# Shaping a helical minibinder against a Sclerotinia TPR protein

The target is a MalT-like TPR region domain-containing protein from Sclerotinia sclerotiorum, possibly just one domain of it.

Target sequence: MYTIPELSELSESPESPELPQLSEITHEYNSAHHQTNPTFAEQGHPKDAPEISKRAFKQYVNLQLIKSCALLEISELDQALGHVEEALFIAEDKNLFYEISKCHLYRGLCFIEMKRWREAKIALVRGVNVRGWGGRVEELMREVQMRIDEDKRGRNQEA

The starting design is a 63-residue minibinder with two helices.

Starting sequence: MPSPKKRSLERRLPELLAALFYYEDLYEENEDEDDEEGEEFDSIIERIFREIVRVLLELIAAA

Co-folded model of the target and the binder:
């Protein structure tokens, strides 16, 4: 059985000089308070520390959501949900309001695949304003509501 | 062992992530951008996001 390979630790790759370093961003979040690499901070030097930190947390959240989507595709549903919930915790802790909505949308997608319809409905409502999804979130909510209603009818008929 | 396809995918992943983060920052700065057209919801960000997921899946399959 495959373990969940995490390519997230791109920390040692020799990288192109121009590319933002994914490993640097994730490393900064995971151990930002243990060790600092002042090269990044000194480039944006004087007054940008809160802005840089916020950007790094936003990037971290998006990395977790990407991992979740990949795990969903290979049906590792509990782990997919775990990455979304980690992302949501960080987004809430850092008051990243747009990212909170994104996390809820992908949390809803996890619940859909798990057939946890009521939980999916709640999450999708909280993710309704995510850009690039427009009316698709509303379509998903309608589908989820149909599944909820089907489960109620099925229980009533099996009695 | 390390196939040319695997090396190509490993090189593309950081580039795609950089693009994703660039467009995420760009959209945040341009919140006045018109989003009322539903067909624009395959935005550049979502396309990059999906491509990153696809690349990750191919790397997993190649492992």
């Amino acid at each position: 059985m495959y373990t969940i390979p995490e390519l997230s630790e791109l920390s040692e790759s020799p990288e192109s000089p121009e590319l933002p370093q994914l490993s640097e961003i994730t490393h900064e979040y995971n151990s930002a308070h243990h060790q600092t690499n002042p090269t990044f901070a000194e480039q944006g030097h004087p007054k940008d520390a809160p802005e840089i930190s916020k950007r790094a947390f936003k990037q971290y959240v998006n990395l977790q959501l990407i991992k979740s989507c990949a795990l969903l595709e290979i049906s590792e549903l509990d782990q997919a949900l775990g990455h979304v919930e980690e992302a949501l915790f960080i987004a809430e802790d850092k008051n990243l309001f747009y990212e909170i909505s994104k996390c809820h949308l992908y949390r809803g997608l996890c619940f859909i695949e798990m057939k946890r319809w009521r939980e999916a409905k709640i999450a999708l409502v909280r993710g309704v304003n995510v850009r690039g999804w427009g009316g698709r979130v509303e379509e998903l909510m309608r589908e989820v509501q149909m599944r909820i209603d089907e489960d109620k009818r099925g229980r009533n008929q099996e009695a | 062992m390390p196939s040319p396809k695997k090396r190509s995918l490993e090189r593309r992943l950081p580039e795609l992530l950089a693009a994703l983060f660039y467009y995420e920052d760009l959209y945040e700065e341009n919140e006045d951008e018109d989003d009322e057209e539903g067909e624009e919801f395959d935005s550049i960000i979502e396309r990059i996001f999906r491509e990153i997921v696809r690349v990750l899946l191919e790397l997993i399959a190649a492992a």

Nothing here is measured in a lab: the structures, and the interface ratings used to judge each effect, come from a prediction model.

The binder's second helix lays Phe49, Ile52, Val53, Leu56 and Leu57 along a mostly nonpolar target surface around Ile66, Cys69 and Ala70. On the first helix, binder Leu17 and Phe21 meet target Leu63, while binder Glu24, Asp25 and Glu28 form salt bridges with target Lys102, Arg55 and Lys58, respectively.

Every replacement is in the binder. Each variant is built on, and compared with, the best design so far, called the reference.

## 1. L13Q

Leu13, in the first helix, has no lasting contact with the target. With glutamine there, predicted binding is about the same. The binder sits a little differently, but Gln13 also finds no partner, which probably explains the indifference. The starting design remains the reference.

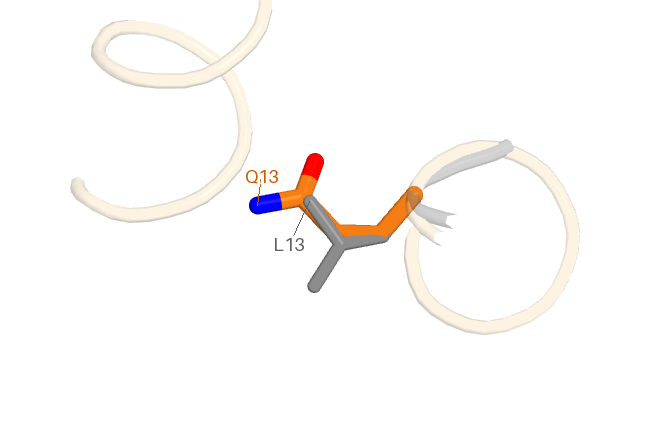
L13Q, with the old binder overlaid on the new pose and no target residue in range; close-ups show old side chains in gray, new ones in orange and target residues in blue. Throughout, dashed lines are the polar contacts of just the one model drawn; the text follows the consensus of the predictions, so the two can differ.

## 2. L57D

Leu57, late in the second helix, rests against target Ala70 and Glu73. Aspartate is predicted to impair binding, and the model can no longer place the binder reliably. The likely cause is that it removes a nonpolar contact and brings a negative charge near target Glu73. Leu57 stays.

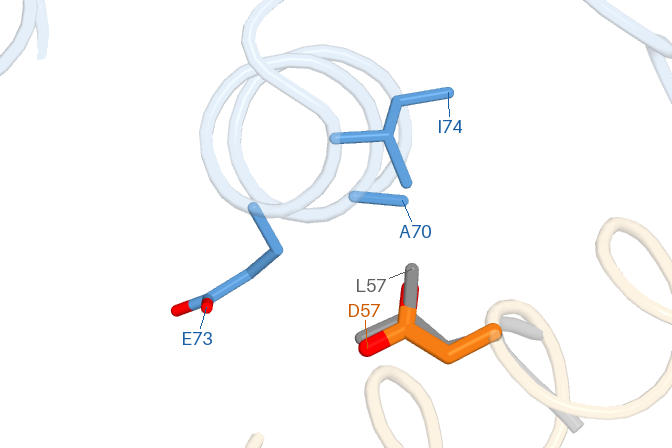
L57D, overlaid on the earlier pose beside target Ala70, Glu73 and Ile74.

## 3. F21L and D42N

Phe21 lies against target Gln59 and Leu63, and Asp42, in the second helix, grazes target Gly132. This variant is expected to be a stronger binder and becomes the reference.

The binder repositions, with Leu21 against target Lys58 and Asn42 against target Trp133. Binder Leu20 gains target Asn62, and binder Glu24 and Tyr27 reach target Tyr98, although binder Glu46 loses its hydrogen bond to target Trp133. A smaller side chain at 21 may let the first helix settle better, but neither replacement is tested alone.

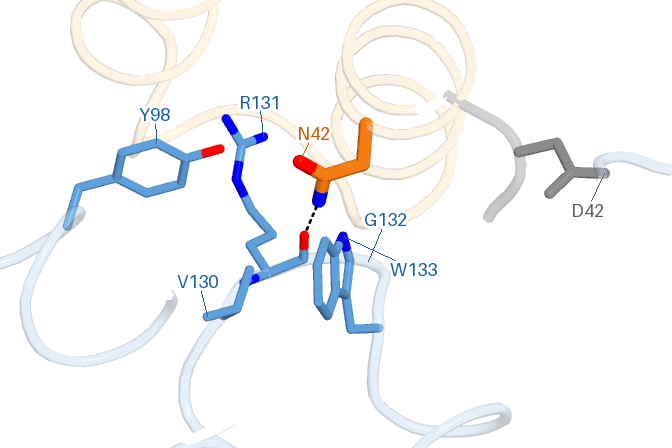
D42N, with the old binder overlaid on the new pose, near target Tyr98, Arg131, Gly132 and Trp133.

## 4. E31M and I52A

Glu31, in the loop between the helices, only brushes target Arg131, while Ile52 presses on target Ile66. The predicted effect is strongly positive, and both replacements enter the reference.

Met31 lies against target Arg131, and Ala52 still touches target Ile66. Binder Leu56 adds contacts with target Ile66 and Lys67, and binder Leu17 reaches target Asn62. Trimming position 52 plausibly lets the helix draw closer, though methionine's flexible, nonpolar chain could also contribute.

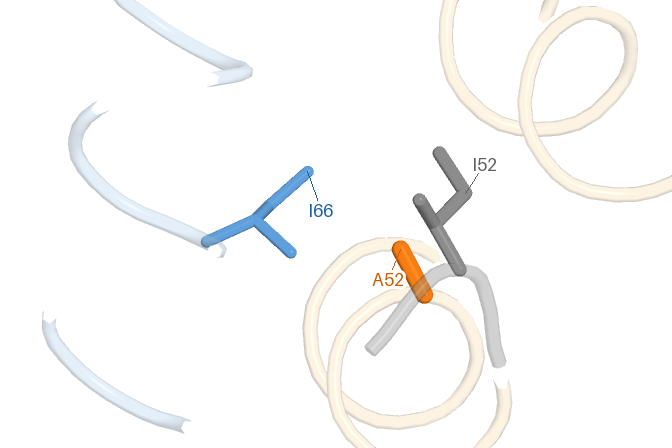
I52A next to target Ile66.

## 5. F49H and A52E

Phe49 nestles among target Leu65, Ile66, Cys69 and Tyr106, and Ala52 faces target Ile66. The variant comes out far behind in the prediction and is dropped.

His49 touches and hydrogen-bonds to target Tyr106 but loses the rest of that pocket, while Glu52 puts a charge against target Ile66. As the binder moves, its Leu20 and Glu24 lose target Asn62. Both replacements add polarity to a greasy patch, and a new hydrogen bond apparently cannot pay for that.

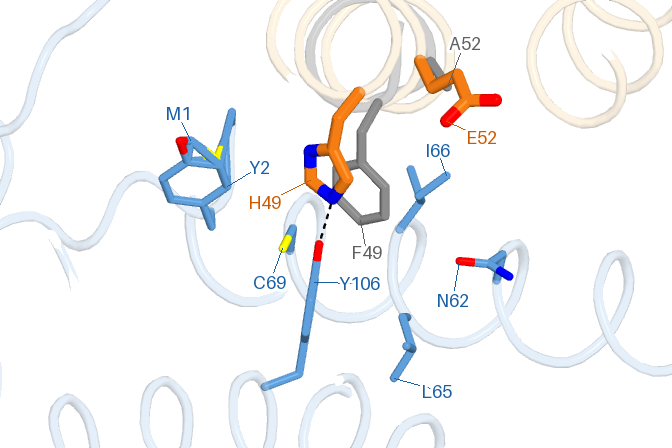
F49H and A52E among target Asn62, Leu65, Ile66, Cys69 and Tyr106.

## 6. D25E

In the reference, Asp25 forms a salt bridge with target Lys58. Lengthening it to glutamate leaves predicted binding essentially unchanged, so Asp25 stays. Glu25 pairs with target Arg55 instead, and the binder shifts, losing contacts with target Ile25 and Tyr29. One salt bridge seems to substitute for another on this basic patch.

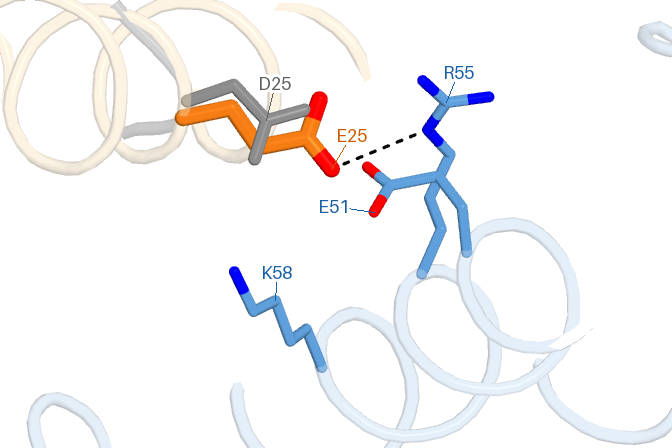
D25E, with the old binder overlaid on the new pose, near target Glu51, Arg55 and Lys58.

## 7. S3T

Ser3, near the binder's N-terminus, has no regular partner on the target. Threonine has a neutral predicted effect and is not kept. It makes no contact either, yet the binder moves and loses contacts with target Leu22, Ile25 and Tyr29. Their loss after so remote a change suggests that they are loosely defined and contribute little.

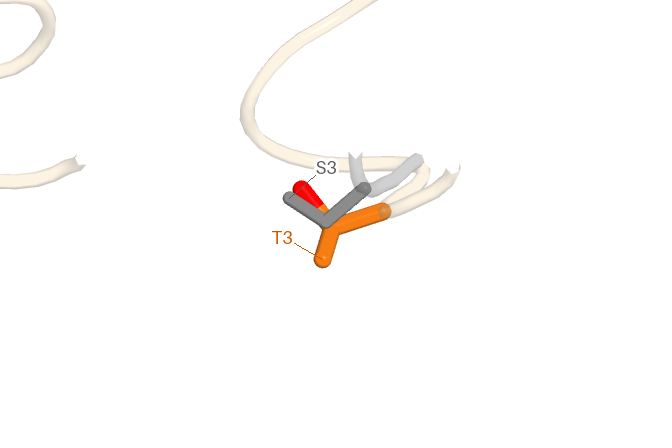
S3T, with the old binder overlaid on the new pose and no target residue close enough to draw.

## 8. A18V and E46D

Ala18 touches target Tyr29, and Glu46 forms a salt bridge with target Arg136. The pair comes out level in the prediction, leaving the reference as it is. Val18 adds target Thr26, and the shorter Asp46 still reaches target Arg136. Both replacements preserve the original chemistry, and there appears to be room for their altered size.

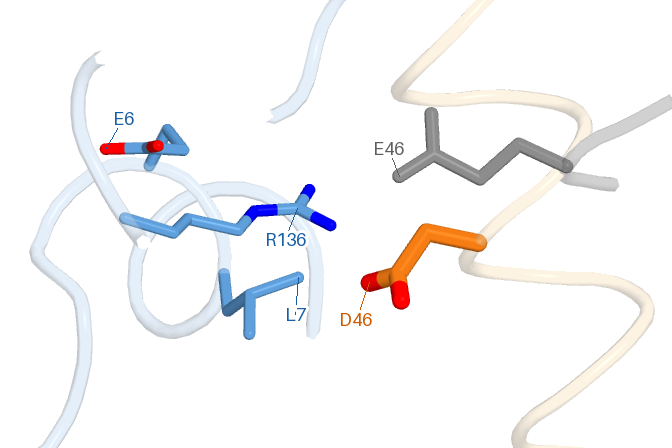
E46D with target Glu6, Leu7 and Arg136.

## 9. D35N and E46M

Asp35, in the connecting loop, skims target Arg131, while Glu46 pairs with target Arg136. Predicted binding hardly changes, and neither replacement is retained.

Asn35 is out of contact. Met46 gives up the salt bridge and lies against target Glu6, Leu10, Gly132 and Trp133. In the rearranged complex, binder Glu28 pairs with target Arg131, while binder Asp25 releases target Lys58. The bridge at 46 looks dispensable, perhaps because other contacts compensate.

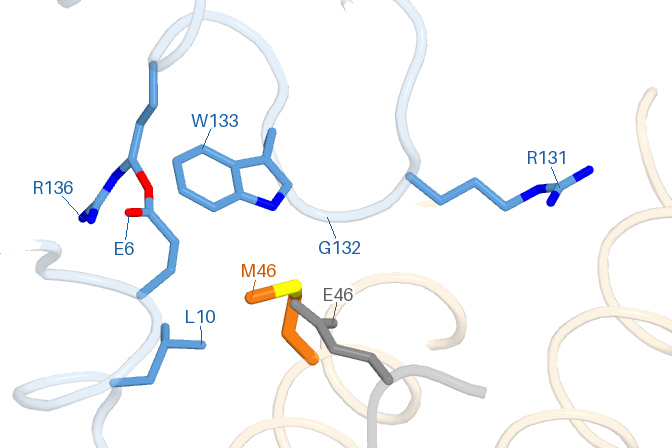
E46M amid target Glu6, Leu10, Arg131, Gly132, Trp133 and Arg136.

## 10. R47K and V53M

Arg47 has only glancing contact with target Leu10, Gln21 and Leu22, whereas Val53 sits against target Ile66, Cys69 and Ala70. Predicted binding is much weaker, and the variant is set aside.

Lys47 has no consistent partner. Met53 keeps target Ile66 and Cys69 but loses Ala70, and the binder is displaced. The mild swap at 47 is the less likely culprit; methionine is probably too long for the space valine fills, although the pairing leaves this unproven.

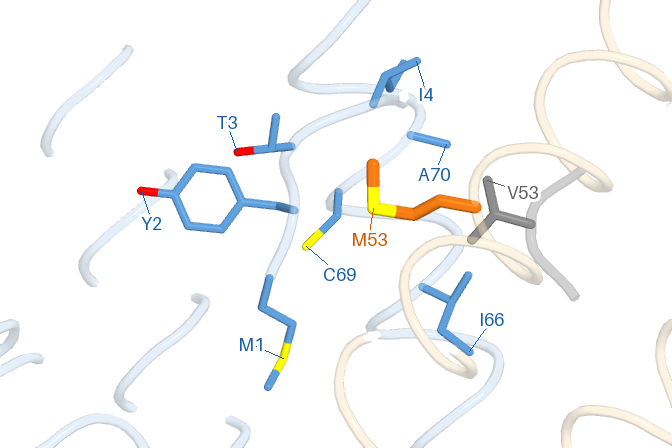
V53M near target Ile66, Cys69, Ala70 and the target's N-terminal residues.

## 11. L20A and A52R

Leu20 leans on target Asn62, and Ala52 on target Ile66. This variant is expected to be a much weaker binder and is discarded.

No dependable binding arrangement emerges, so there are no new contacts to read. Alanine at 20 removes nonpolar bulk, while arginine at 52 brings a long, charged chain to a nonpolar site. Either could be responsible, though charge at 52 also accompanies the loss in variant 5.

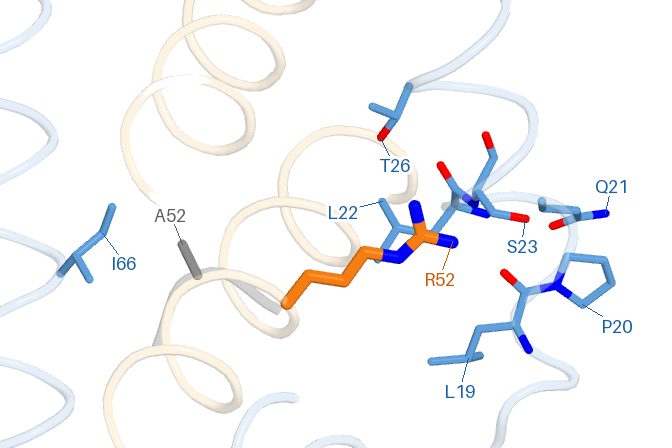
A52R, overlaid on the earlier pose near target Leu19, Leu22, Thr26 and Ile66.

## 12. I48W and V53F

Ile48 contacts target Leu22 and Ile25, and Val53 contacts target Ile66, Cys69 and Ala70. The predicted effect is strongly negative, so the reference stands.

The model finds no convincing placement for this binder. Both new residues are hydrophobic, which points to size as the problem: large rings may hold the second helix off the target. That would fit the result with Met53, but Trp48 may share the blame.

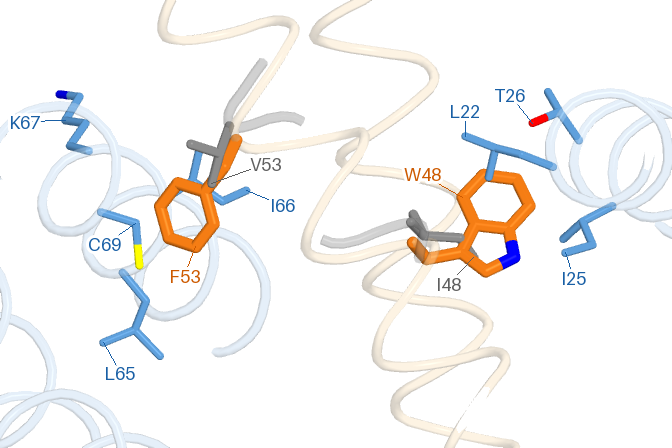
V53F and I48W, overlaid on the earlier pose near target Leu22, Ile25, Ile66 and Cys69.

## 13. Y27F and R47M

Tyr27 lies against target Tyr98 and Arg131 and hydrogen-bonds to that arginine's backbone. Arg47 grazes target Leu10, Gln21 and Leu22. The variant ties with the reference in the prediction and is not adopted.

Phe27 keeps both neighbors without the hydrogen bond, and Met47 only brushes target Gln21, Leu22 and Ile25. Neither the hydroxyl at 27 nor the charge at 47 appears necessary.

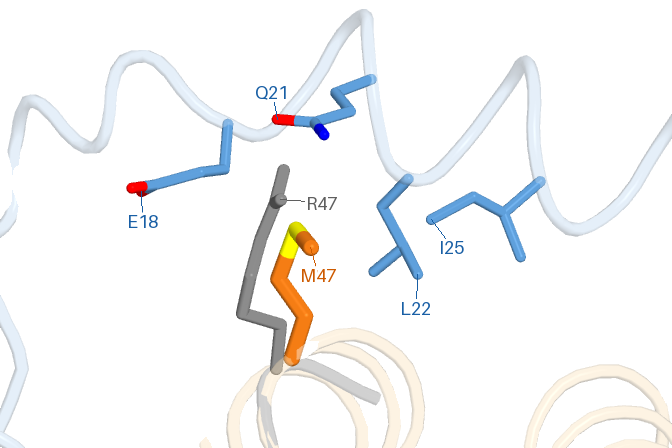
R47M near target Glu18, Gln21, Leu22 and Ile25.

## 14. Y22W and I48V

Tyr22 meets target Tyr29 and His33, while Ile48 meets target Leu22 and Ile25. Predicted binding holds steady, and the reference is unchanged.

Neither Trp22 nor Val48 keeps a stable contact. The binder adjusts so that its Leu13 and Leu17 reach target Leu22 and Ile25, respectively. This part of the target seems to accept interchangeable partners.

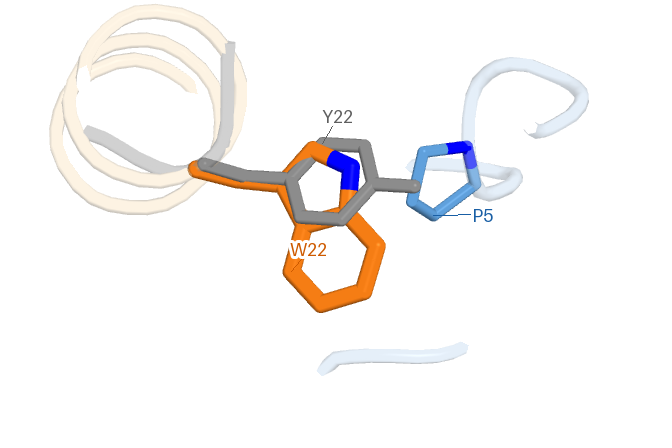
Y22W, with the old binder overlaid on the new pose, near target Pro5.

## 15. E10Q

Glu10, early in the first helix, does not engage the target. Neutralizing it makes no real difference to predicted binding, so Glu10 remains. Gln10 is equally unengaged, suggesting that this charge lies too far away to matter.

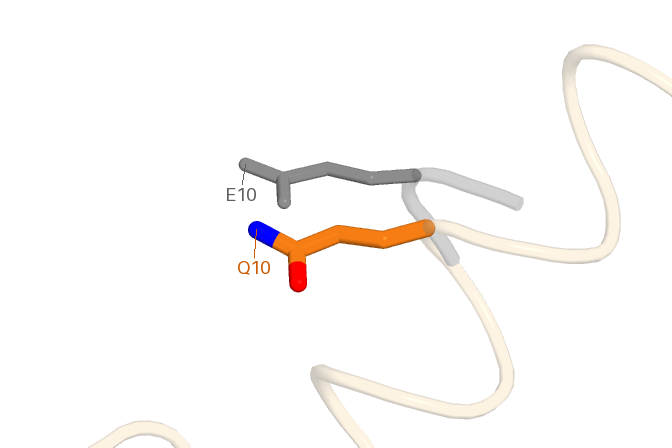
E10Q, with no target residue near enough to show.

## 16. Y27D and N42D

Tyr27 contacts target Tyr98 and Arg131. Asn42 touches target Gly132 and Trp133, hydrogen-bonding to the latter. The predicted effect is neutral, and the pair is not carried forward.

Asp27 hydrogen-bonds to target Tyr98 and forms a salt bridge with target Arg131, perhaps making up for the missing ring. Asp42 still touches target Trp133, without the hydrogen bond. Since this restores the original residue at 42, it hints that F21L matters more in variant 3, though Asp27 could be masking a cost.

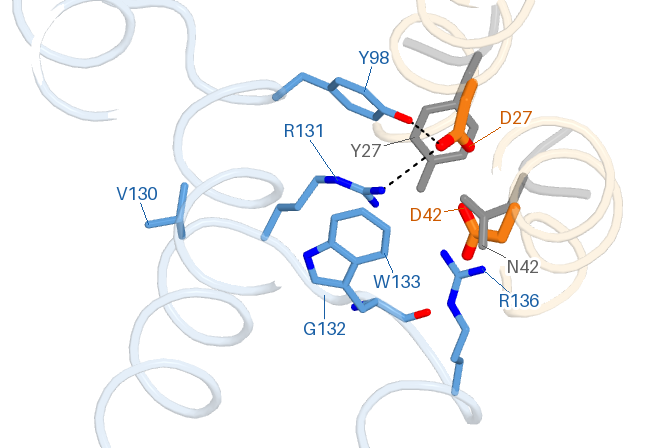
Y27D and N42D near target Tyr98, Arg131, Gly132, Trp133 and Arg136.

## 17. L56V

Leu56 covers target Ile66, Lys67 and Ala70. Valine is predicted to improve binding, and this variant becomes the reference.

Val56 keeps target Lys67 and Ala70 but lets go of Ile66. The binder resettles, bringing its Leu13 against target Leu63. The shorter side chain may allow a closer fit overall, and here the gain belongs to a single replacement.

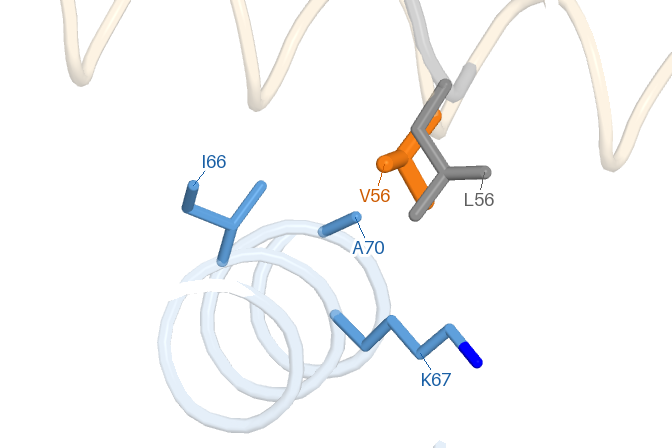
L56V beside target Ile66, Lys67 and Ala70.

## What this target wants

The best design carries F21L, E31M, D42N, I52A and L56V. It has a confidently modelled interface and is expected to be a much stronger binder than the starting design.

Final sequence: MPSPKKRSLERRLPELLAALLYYEDLYEENMDEDDEEGEEFNSIIERIFREAVRVVLELIAAA

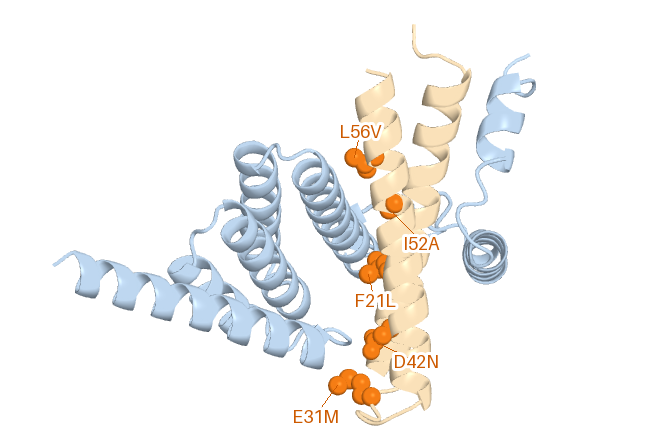
The final complex, with the target in pale blue, the binder in pale orange and the replaced side chains as orange spheres.

Above all, the predictions favor a close, nonpolar fit between the binder's second helix and the target surface around Ile66, Cys69 and Ala70. They favor phenylalanine at binder position 49, reaching target Leu65 and Tyr106; compact residues at 52, 53 and 56, here alanine, valine and valine; and leucine at 57.

On the first helix, the favored design sets Leu13, Leu17 and Leu20 around target Asn62 and Leu63, and Leu21 against target Arg55, Lys58 and Gln59. Binder Glu24 adds a hydrogen bond to target Asn62 and a salt bridge with target Lys102. The edges are more forgiving: binder positions 25, 27, 46 and 47 accept alternatives with little predicted change, and Met31 is not among the final contacts.

The predictions argue against negative charge at binder position 57 and, on evidence from paired replacements, against polarity at 49, charge at 52 and extra bulk at 53. Each variant that comes out ahead shortens a hydrophobic side chain at the interface while keeping it nonpolar, suggesting that this target prefers a snug fit to added bulk.